# Antibody contacts around a loop tyrosine of uS8

A tyrosine in a loop of small ribosomal subunit protein uS8 lay at the centre of the site examined here, where both chains of an antibody Fv converged. All structures were modelled, and every change in binding was a prediction, not a measurement.

Target sequence: MFITDPISDMIVRIKNANQRKFKTVLIPYSNKKAKILEILLNEGYISSFVTKGEGKDKTLEVALKYKGNQSAIIDFKRISKPGLRVYAAANNLSSVLSGYGTVIISTSKGVMTEKQARKENVGGEVLAYIW

Starting Fv: VH: QVQLVQSGAEVKKPGASVKVSCKGSGYSSTNYYMHWVRQAPGQRLEWIGEIDSSDGGTKYNQKFKGRVTLTVDISASTAYMELSSLRSEDTAVYYCARRDSKGGLIREIWGQGTLVTVSS VL: DVVMTQSPLSLPVTPGEPASISCRSSQSLDNIFAPIFVNWYLQKPGQSPQLLIYGASTRASGVPDRFSGSGSGTDFTLKISRVEAEDVGVYYCMQHNVSSLTFGQGTKVEIK

Predicted starting complex, target first:
């Protein structure tokens, strides 16, 4: 089975699991996905995640976070896609979400938040918004 | 508890400038956006602009671009709005509003407002 | 510029009864590349505005569950399932996109 956009696949898995109020969700491993999950953890959108398995069976097990009846994630939206890439320069990353959430960007220095990318003075590919 | 306390009321003549301060306390994070909004007598709320506390990046309502400057002094936990070339139609109550997000929880706190009166 | 239009502008209510306020934008607020936020605020007499609903439908912390928001595109609604005396004041809808932030005219809610 092909996954033509692995980042979109991760987003859909997380959103579907939140809708069903699951405690955890399994995501096929990649370094980029692990970096995105580190951001989600540090920004408070998930409780934890762990890596399980080896080789091609390696997975990320994500512990989802809820505030009573609500998911900690209101929306998680894929921006740059294989068919339509979206890039931003460091000085164009300001206030896209205006304090509502976090922009996830892939840069030459790694996957980071919009605020970290501005601090590092790097631009990159806008992967997703989360709020 | 997060609180925003604004500077006191001001009376100005046309052509002058005003600088309103907005001092915060109880912040759990220094990563927030400060918005400035005004309300003229009998009118709706009107956005002036916003400033990102992390790097001083600003965005202004085009109506005020060229006349407004937003700044933040992180060490003093104080934001400022300076409006120049004042006109009588700038008479309004000016509010600061802080917004941040932590784990999908939006926190938004407003200051008490500062009346700026512009009269000749 | 996005214009936000509220209806009604004045809303007398009886305690215990439901209330509904609508807000319509001059442009669709659906954007796949940059989120556009719709919020609802209450300005009680003599007070600063306070956030009730953000993202069209999410209640802010401490807001009673009798307040709910809904809508997408151009049409948004705030509902109060059972109005209480403390709910009086002026209600504003607001949109916040990448370039601007605009408010509706306000709806004055009064207990009768």
């Amino acid at each position: 089975m092909f996954i033509t956009d692995p980042i979109s696949d991760m987003i859909v898995r997380i959103k579907n699991a939140n809708q069903r109020k699951f405690k955890t969700v399994l995501i096929p491993y990649s370094n980029k996905k692990a970096k995105i999950l580190e951001i989600l953890l540090n920004e408070g959108y998930i409780s934890s995640f762990v890596t399980k398995g080896e080789g091609k069976d390696k997975t990320l097990e994500v512990a989802l976070k809820y505030k009573g009846n609500q998911s900690a994630i209101i929306d998680f939206k894929r921006i740059s896609k294989p068919g339509l890439r979206v890039y931003a320069a460091a000085n164009n990353l300001s206030s896209v979400l205006s304090g509502y959430g976090t922009v996830i960007i892939s840069t030459s220095k790694g996957v980071m938040t919009e605020k970290q990318a501005r601090k590092e003075n790097v631009g990159g590919e806008v992967l997703a918004y989360i709020w | 508890q997060v609180q925003l306390v604004q500077s006191g009321a001001e009376v100005k003549k046309p052509g002058a400038s005003v600088k309103v301060s907005c001092k915060g306390s109880g912040y759990s994070s220094t990563n927030y956006y400060m918005h400035w909004v005004r309300q003229a007598p009998g009118q709706r709320l009107e956005w002036i602009g916003e400033i990102d506390s992390s790097d001083g990046g600003t965005k202004y309502n085009q109506k005020f671009k060229g006349r407004v400057t937003l700044t933040v002094d992180i060490s003093a936990s104080t934001a400022y709005m300076e409006l120049s070339s004042l006109r009588s139609e700038d008479t309004a109550v000016y509010y600061c509003a802080r917004r941040d997000s932590k784990g999908g929880l939006i926190r938004e706190i407003w200051g008490q407002g500062t009346l700026v009166t512009v009269s000749s | 510029d996005v214009v936000m239009t509220q209806s009604p502008l004045s809303l007398p209510v009886t305690p215990g009864e439901p209330a509904s306020i609508s807000c319509r934008s001059s442009q669709s607020l659906d954007n796949i590349f940059a989120p556009i936020f719709v919020n609802w605020y209450l300005q009680k007499p003599g007070q600063s505005p306070q956030l009730l609903i953000y993202g069209a439908s999410t209640r802010a912390s401490g807001v009673p569950d009798r307040f709910s928001g809904s809508g997408s595109g151009t049409d948004f609604t705030l509902k109060i399932s059972r109005v209480e005396a403390e709910d009086v004041g002026v209600y504003y809808c607001m949109q916040h996109n990448v370039s601007s932030l605009t408010f509706g005219q306000g709806t004055k809610v009064e207990i009768k």

Numbering ran sequentially along each chain and followed no antibody scheme. Initially, the target tyrosine, Y100, was surrounded by heavy-chain R99 and I106 and light-chain F37, N39 and H96. Each mutant was built from, and compared with, the best design so far, called the incumbent.

## The rim of the site

Heavy-chain Y33R/S101I with light-chain R59S was level with the start by the score and was set aside. In CDR-H1, the tyrosine had hydrogen-bonded to the backbone of target S95 and rested against S98 and G99, whereas arginine only grazed G99. The other replaced residues lost marginal contacts. New interactions elsewhere, including heavy-chain S54 with target K115, may have compensated.

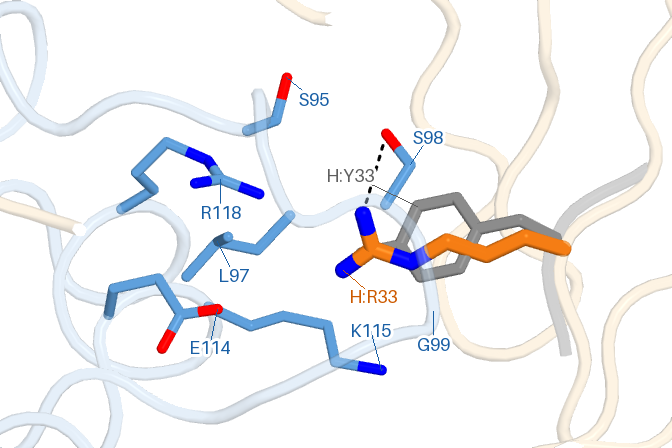
Heavy-chain Y33R near target S95, S98 and G99, with the old binder overlaid on the new pose (old side chain gray, new orange, target blue). Only one of the repeated predictions is pictured each time, with dashes for its possible hydrogen bonds; the text follows the consensus of the predictions, so the two can differ.

Heavy-chain S54E with light-chain H96F was predicted to bind about equally well, leaving the incumbent unchanged. The CDR-H2 glutamate formed salt bridges with target K115 and K119. The CDR-L3 phenylalanine stayed against target Y100 but lacked histidine's hydrogen bond to S98, so gain and loss perhaps cancelled.

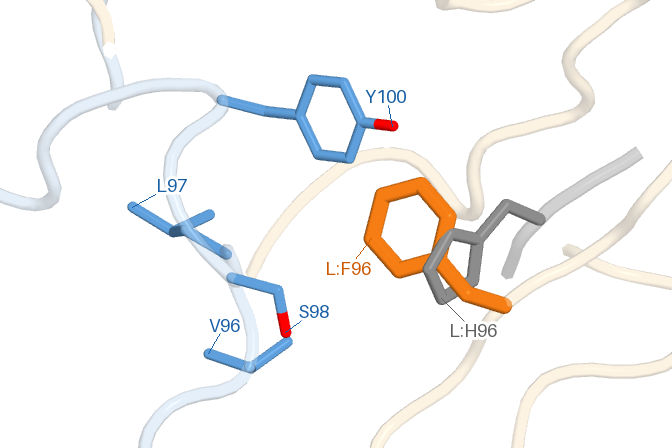
Light-chain H96F beside target S98 and Y100.

## CDR-H3 and the neighbouring CDR-L1

Heavy-chain R99S/G104Y was far inferior by the score. The arginine had hydrogen-bonded to target Y100 and the S98 backbone, probably beyond serine's reach, while the glycine had sat near target Y45, A72 and W131. The mutant could not be placed reliably, so its contacts were unknown.

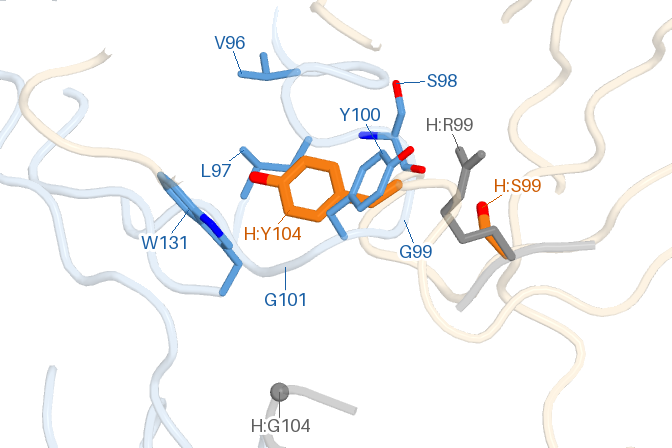
Heavy-chain R99S/G104Y overlaid on the earlier pose, near target Y100 and W131.

Heavy-chain G104Y/L105E was predicted to bind worse, and its position was also uncertain. The leucine had only brushed target K67. Tyrosine may have been too bulky for the glycine's place, although neither replacement was tested alone.

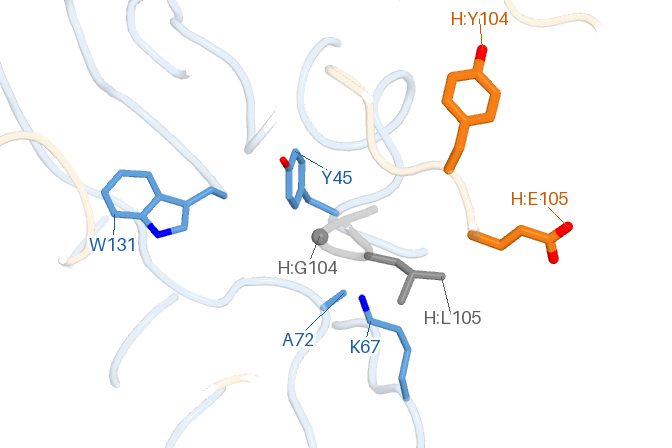
Heavy-chain G104Y/L105E overlaid on the earlier pose, near target Y45, K67 and A72.

The heavy-chain mutant Y33P/G104N/I106L was inferior by the score. It removed the CDR-H1 ring and reshaped a side chain touching target Y100, but yielded no trustworthy complex. Every mutant lacking heavy-chain G104 shared that uncertainty, suggesting that the loop needed glycine's small size or flexibility.

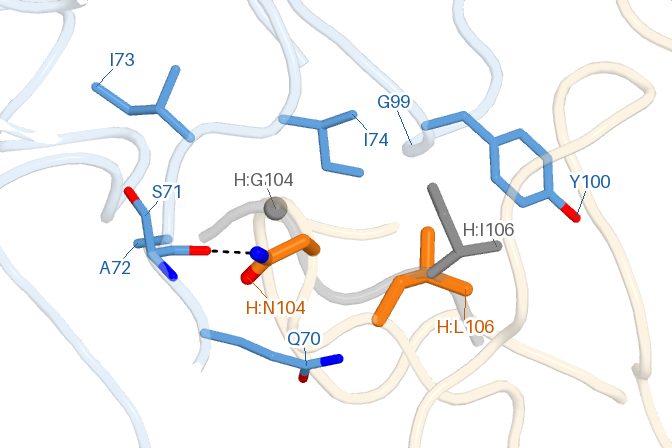
Heavy-chain G104N/I106L with target A72, I74 and Y100.

Heavy-chain S101R was predicted to bind far better and became the incumbent. Serine had scarcely reached the target. Arginine formed a salt bridge with target E43, hydrogen-bonded to Y45, T102 and the backbones of E43 and G99, and lay along Y100 and G101. Its long stem and charged tip apparently suited a polar site beyond the tyrosine ring.

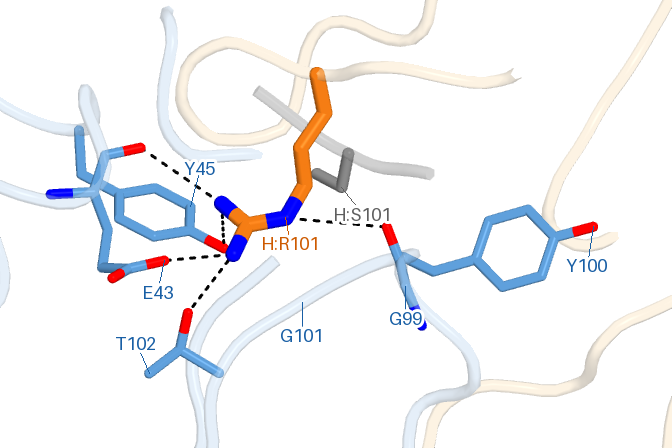
Heavy-chain S101R among target E43, Y45, Y100 and T102.

Heavy-chain R101M with light-chain A34L/F37L was far inferior to this incumbent by the score. Methionine lay against target Y100 and W131, and both CDR-L1 leucines made hydrophobic contacts. That packing seemingly could not replace arginine's salt bridge and side-chain hydrogen bonds.

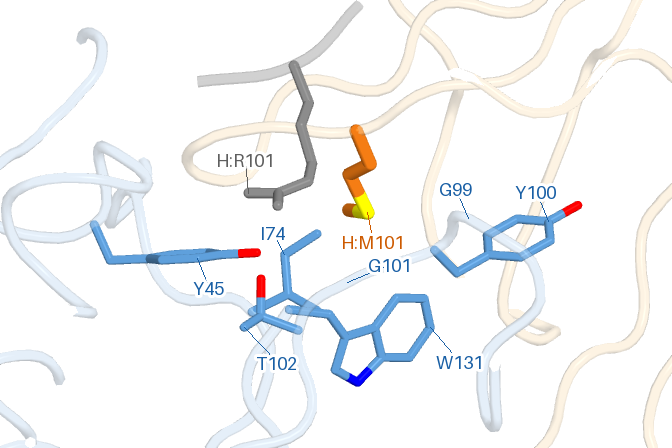
Heavy-chain R101M near target Y100 and W131.

Combining heavy-chain R99V with light-chain P35F gave worse predicted binding. Valine still touched target Y100 but could not hydrogen-bond to it, and phenylalanine traded proline's contact with target W131 for Y129. Light-chain H96 also lost its bond to target S98. Either replacement could have been responsible.

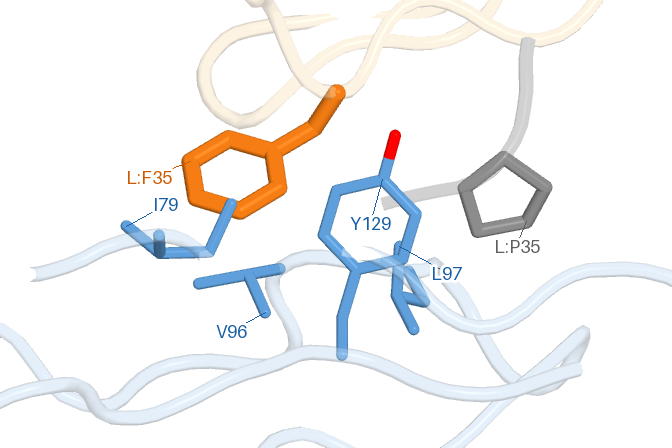
Light-chain P35F near target L97 and Y129, with the old binder overlaid on the new pose.

Heavy-chain R101N was predicted to bind far worse. Asparagine retained a hydrogen bond to target Y45 and contact with Y100, but no longer engaged E43 or T102. Polarity without length or charge appeared insufficient.

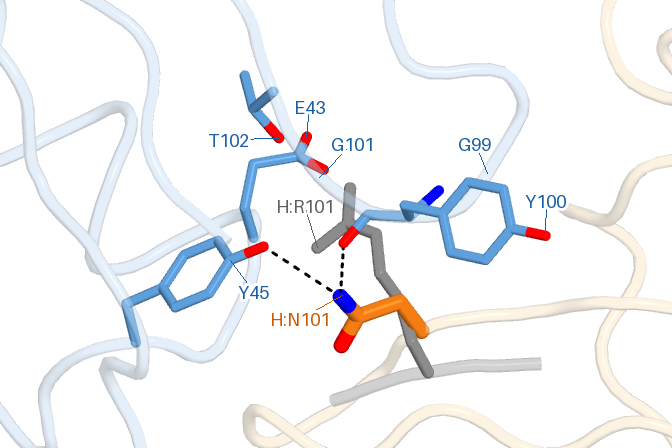
Heavy-chain R101N with target E43, Y45 and Y100.

## The target's K67–A72 loop and the surroundings of Y100

Heavy-chain L105Y with light-chain H96R was superior by the score, and both replacements were carried forward. The CDR-H3 leucine had rested on target K67, Q70 and A72. Tyrosine kept those contacts, added S71, and hydrogen-bonded to the backbones of K67, Q70 and A72. The light-chain arginine preserved the bond to target S98. The contacts thus pointed towards the tyrosine, though its contribution was not isolated.

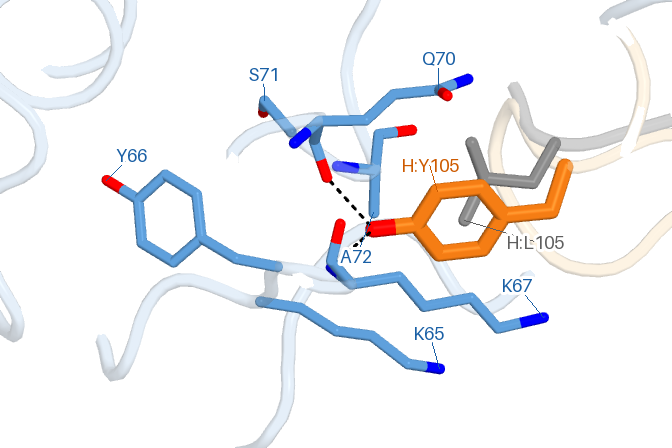
Heavy-chain L105Y against target K67, Q70, S71 and A72.

By the score, heavy-chain R101T was far inferior. The short, branched threonine only skimmed target G99 and Y100, and losing the bonds to E43, Y45 and T102 probably explained the decline.

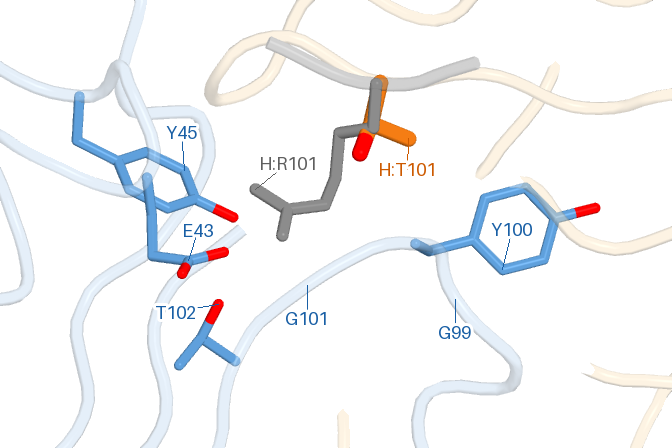
Heavy-chain R101T with target E43, G99 and Y100.

Light-chain F37L/A60F left predicted binding about unchanged and was not retained. Leucine preserved the ring's contacts with target V96, L97 and Y100 and added W131, implying that aromaticity was dispensable here. The CDR-L2 position made no consistent contact before or after.

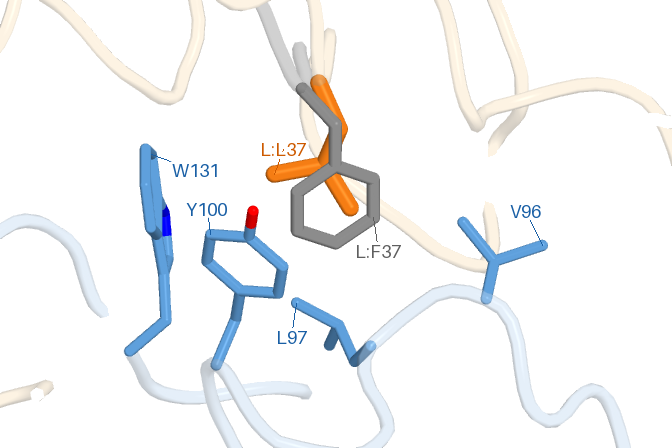
Light-chain F37L among target V96, L97, Y100 and W131.

Heavy-chain E50L/Y105H was predicted to bind far worse. Histidine touched target K67 and bonded to the S71 backbone, but lost tyrosine's wider network, perhaps through shorter reach. In CDR-H2, leucine gave up glutamate's faint contact with target S98 and may also have contributed.

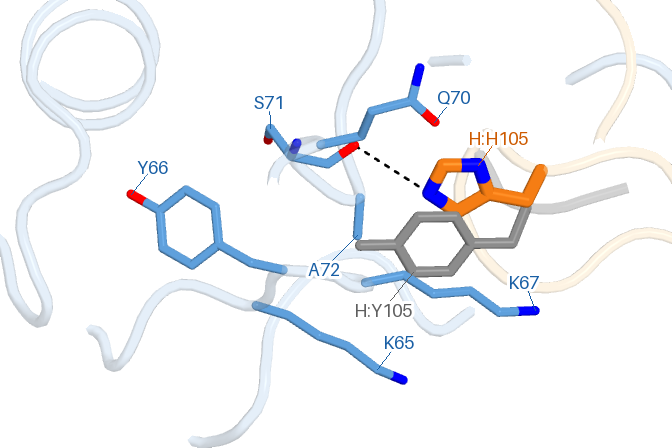
Heavy-chain Y105H beside target K67 and S71.

Heavy-chain D55G with light-chain F37Y proved far inferior by the score. Glycine removed a marginal contact with target R118. Tyrosine touched target Y100 and W131 but left V96 and L97, while heavy-chain R101 lost its salt bridge to target E43. A hydroxyl in this hydrophobic patch may have unsettled the interface, as might a more flexible CDR-H2.

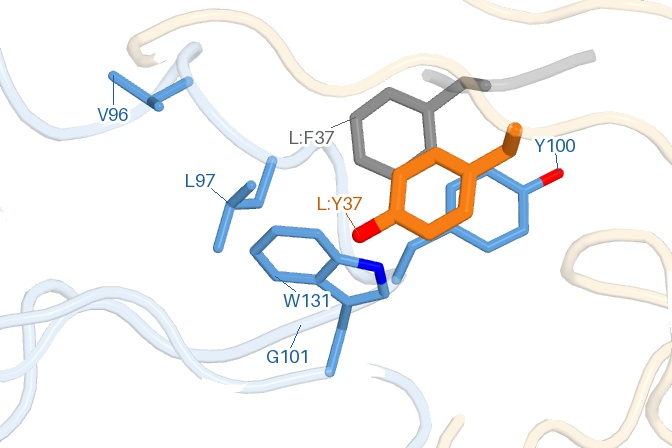
Light-chain F37Y near target V96, L97, Y100 and W131.

With heavy-chain R101H, the Fv was predicted to bind worse. Histidine maintained packing against target Y100 and G101 but, being shorter and mostly uncharged, presumably could not reproduce the bonds to E43, Y45 and T102.

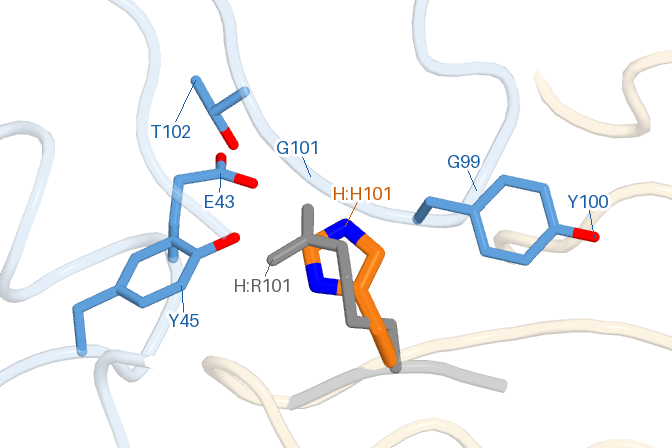
Heavy-chain R101H with target E43, Y100 and G101.

Heavy-chain R107K with light-chain F37L/R96D was superior by the score and became the incumbent. In CDR-L3, aspartate exchanged arginine's hydrogen bond to target S98 for a bond and packing with Y100, whose hydroxyl is a natural partner for a carboxylate. Leucine kept target V96 and Y100 but lost L97, and neither residue at heavy-chain position 107 made steady contact. The aspartate was a plausible, unisolated source of the gain.

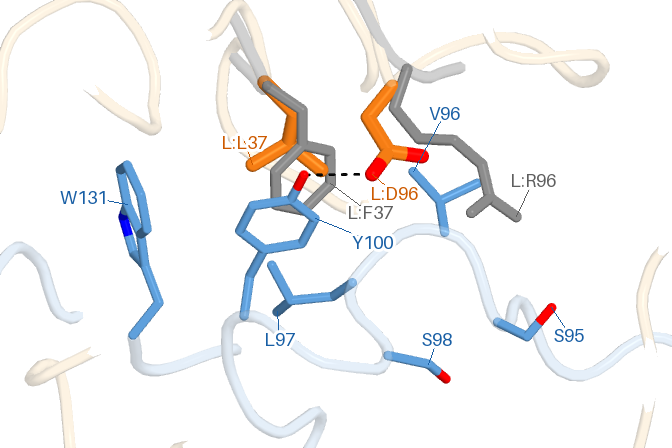
Light-chain F37L/R96D around target V96, S98 and Y100.

## The interface as a whole

This mutant was the best design overall and was predicted to bind far better than the start. It carried heavy-chain S101R/L105Y/R107K and light-chain F37L/H96D.

Final Fv: VH: QVQLVQSGAEVKKPGASVKVSCKGSGYSSTNYYMHWVRQAPGQRLEWIGEIDSSDGGTKYNQKFKGRVTLTVDISASTAYMELSSLRSEDTAVYYCARRDRKGGYIKEIWGQGTLVTVSS VL: DVVMTQSPLSLPVTPGEPASISCRSSQSLDNIFAPILVNWYLQKPGQSPQLLIYGASTRASGVPDRFSGSGSGTDFTLKISRVEAEDVGVYYCMQDNVSSLTFGQGTKVEIK

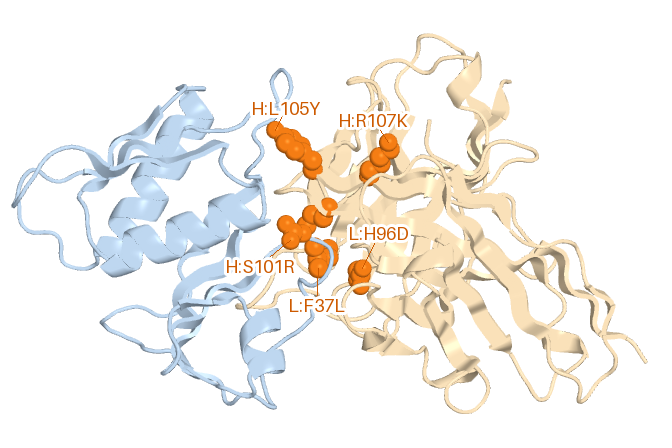
The final complex, with the target pale blue, the binder pale orange and side chains differing from the start as orange spheres.

The predictions most clearly favored arginine at heavy-chain position 101, reaching past target Y100 to E43 and Y45; serine, asparagine, threonine and histidine were all inferior there. Evidence from combined replacements further favored glycine at heavy-chain 104 and tyrosine at 105, against the backbone of the target's K67–A72 loop.

Around target Y100, the preferred model combined hydrogen bonds from heavy-chain R99 and light-chain N39 and D96 with hydrophobic packing from heavy-chain I106 and light-chain L37, where phenylalanine also served. Light-chain F33 and P35 covered the adjoining nonpolar surface, and heavy-chain D52 paired with target K115. Although tested only in combination, the changes to avoid appeared to be shortening heavy-chain R99, enlarging heavy-chain G104, placing histidine at heavy-chain 105, and introducing a bulky ring at light-chain 35 or a hydroxyl at light-chain 37.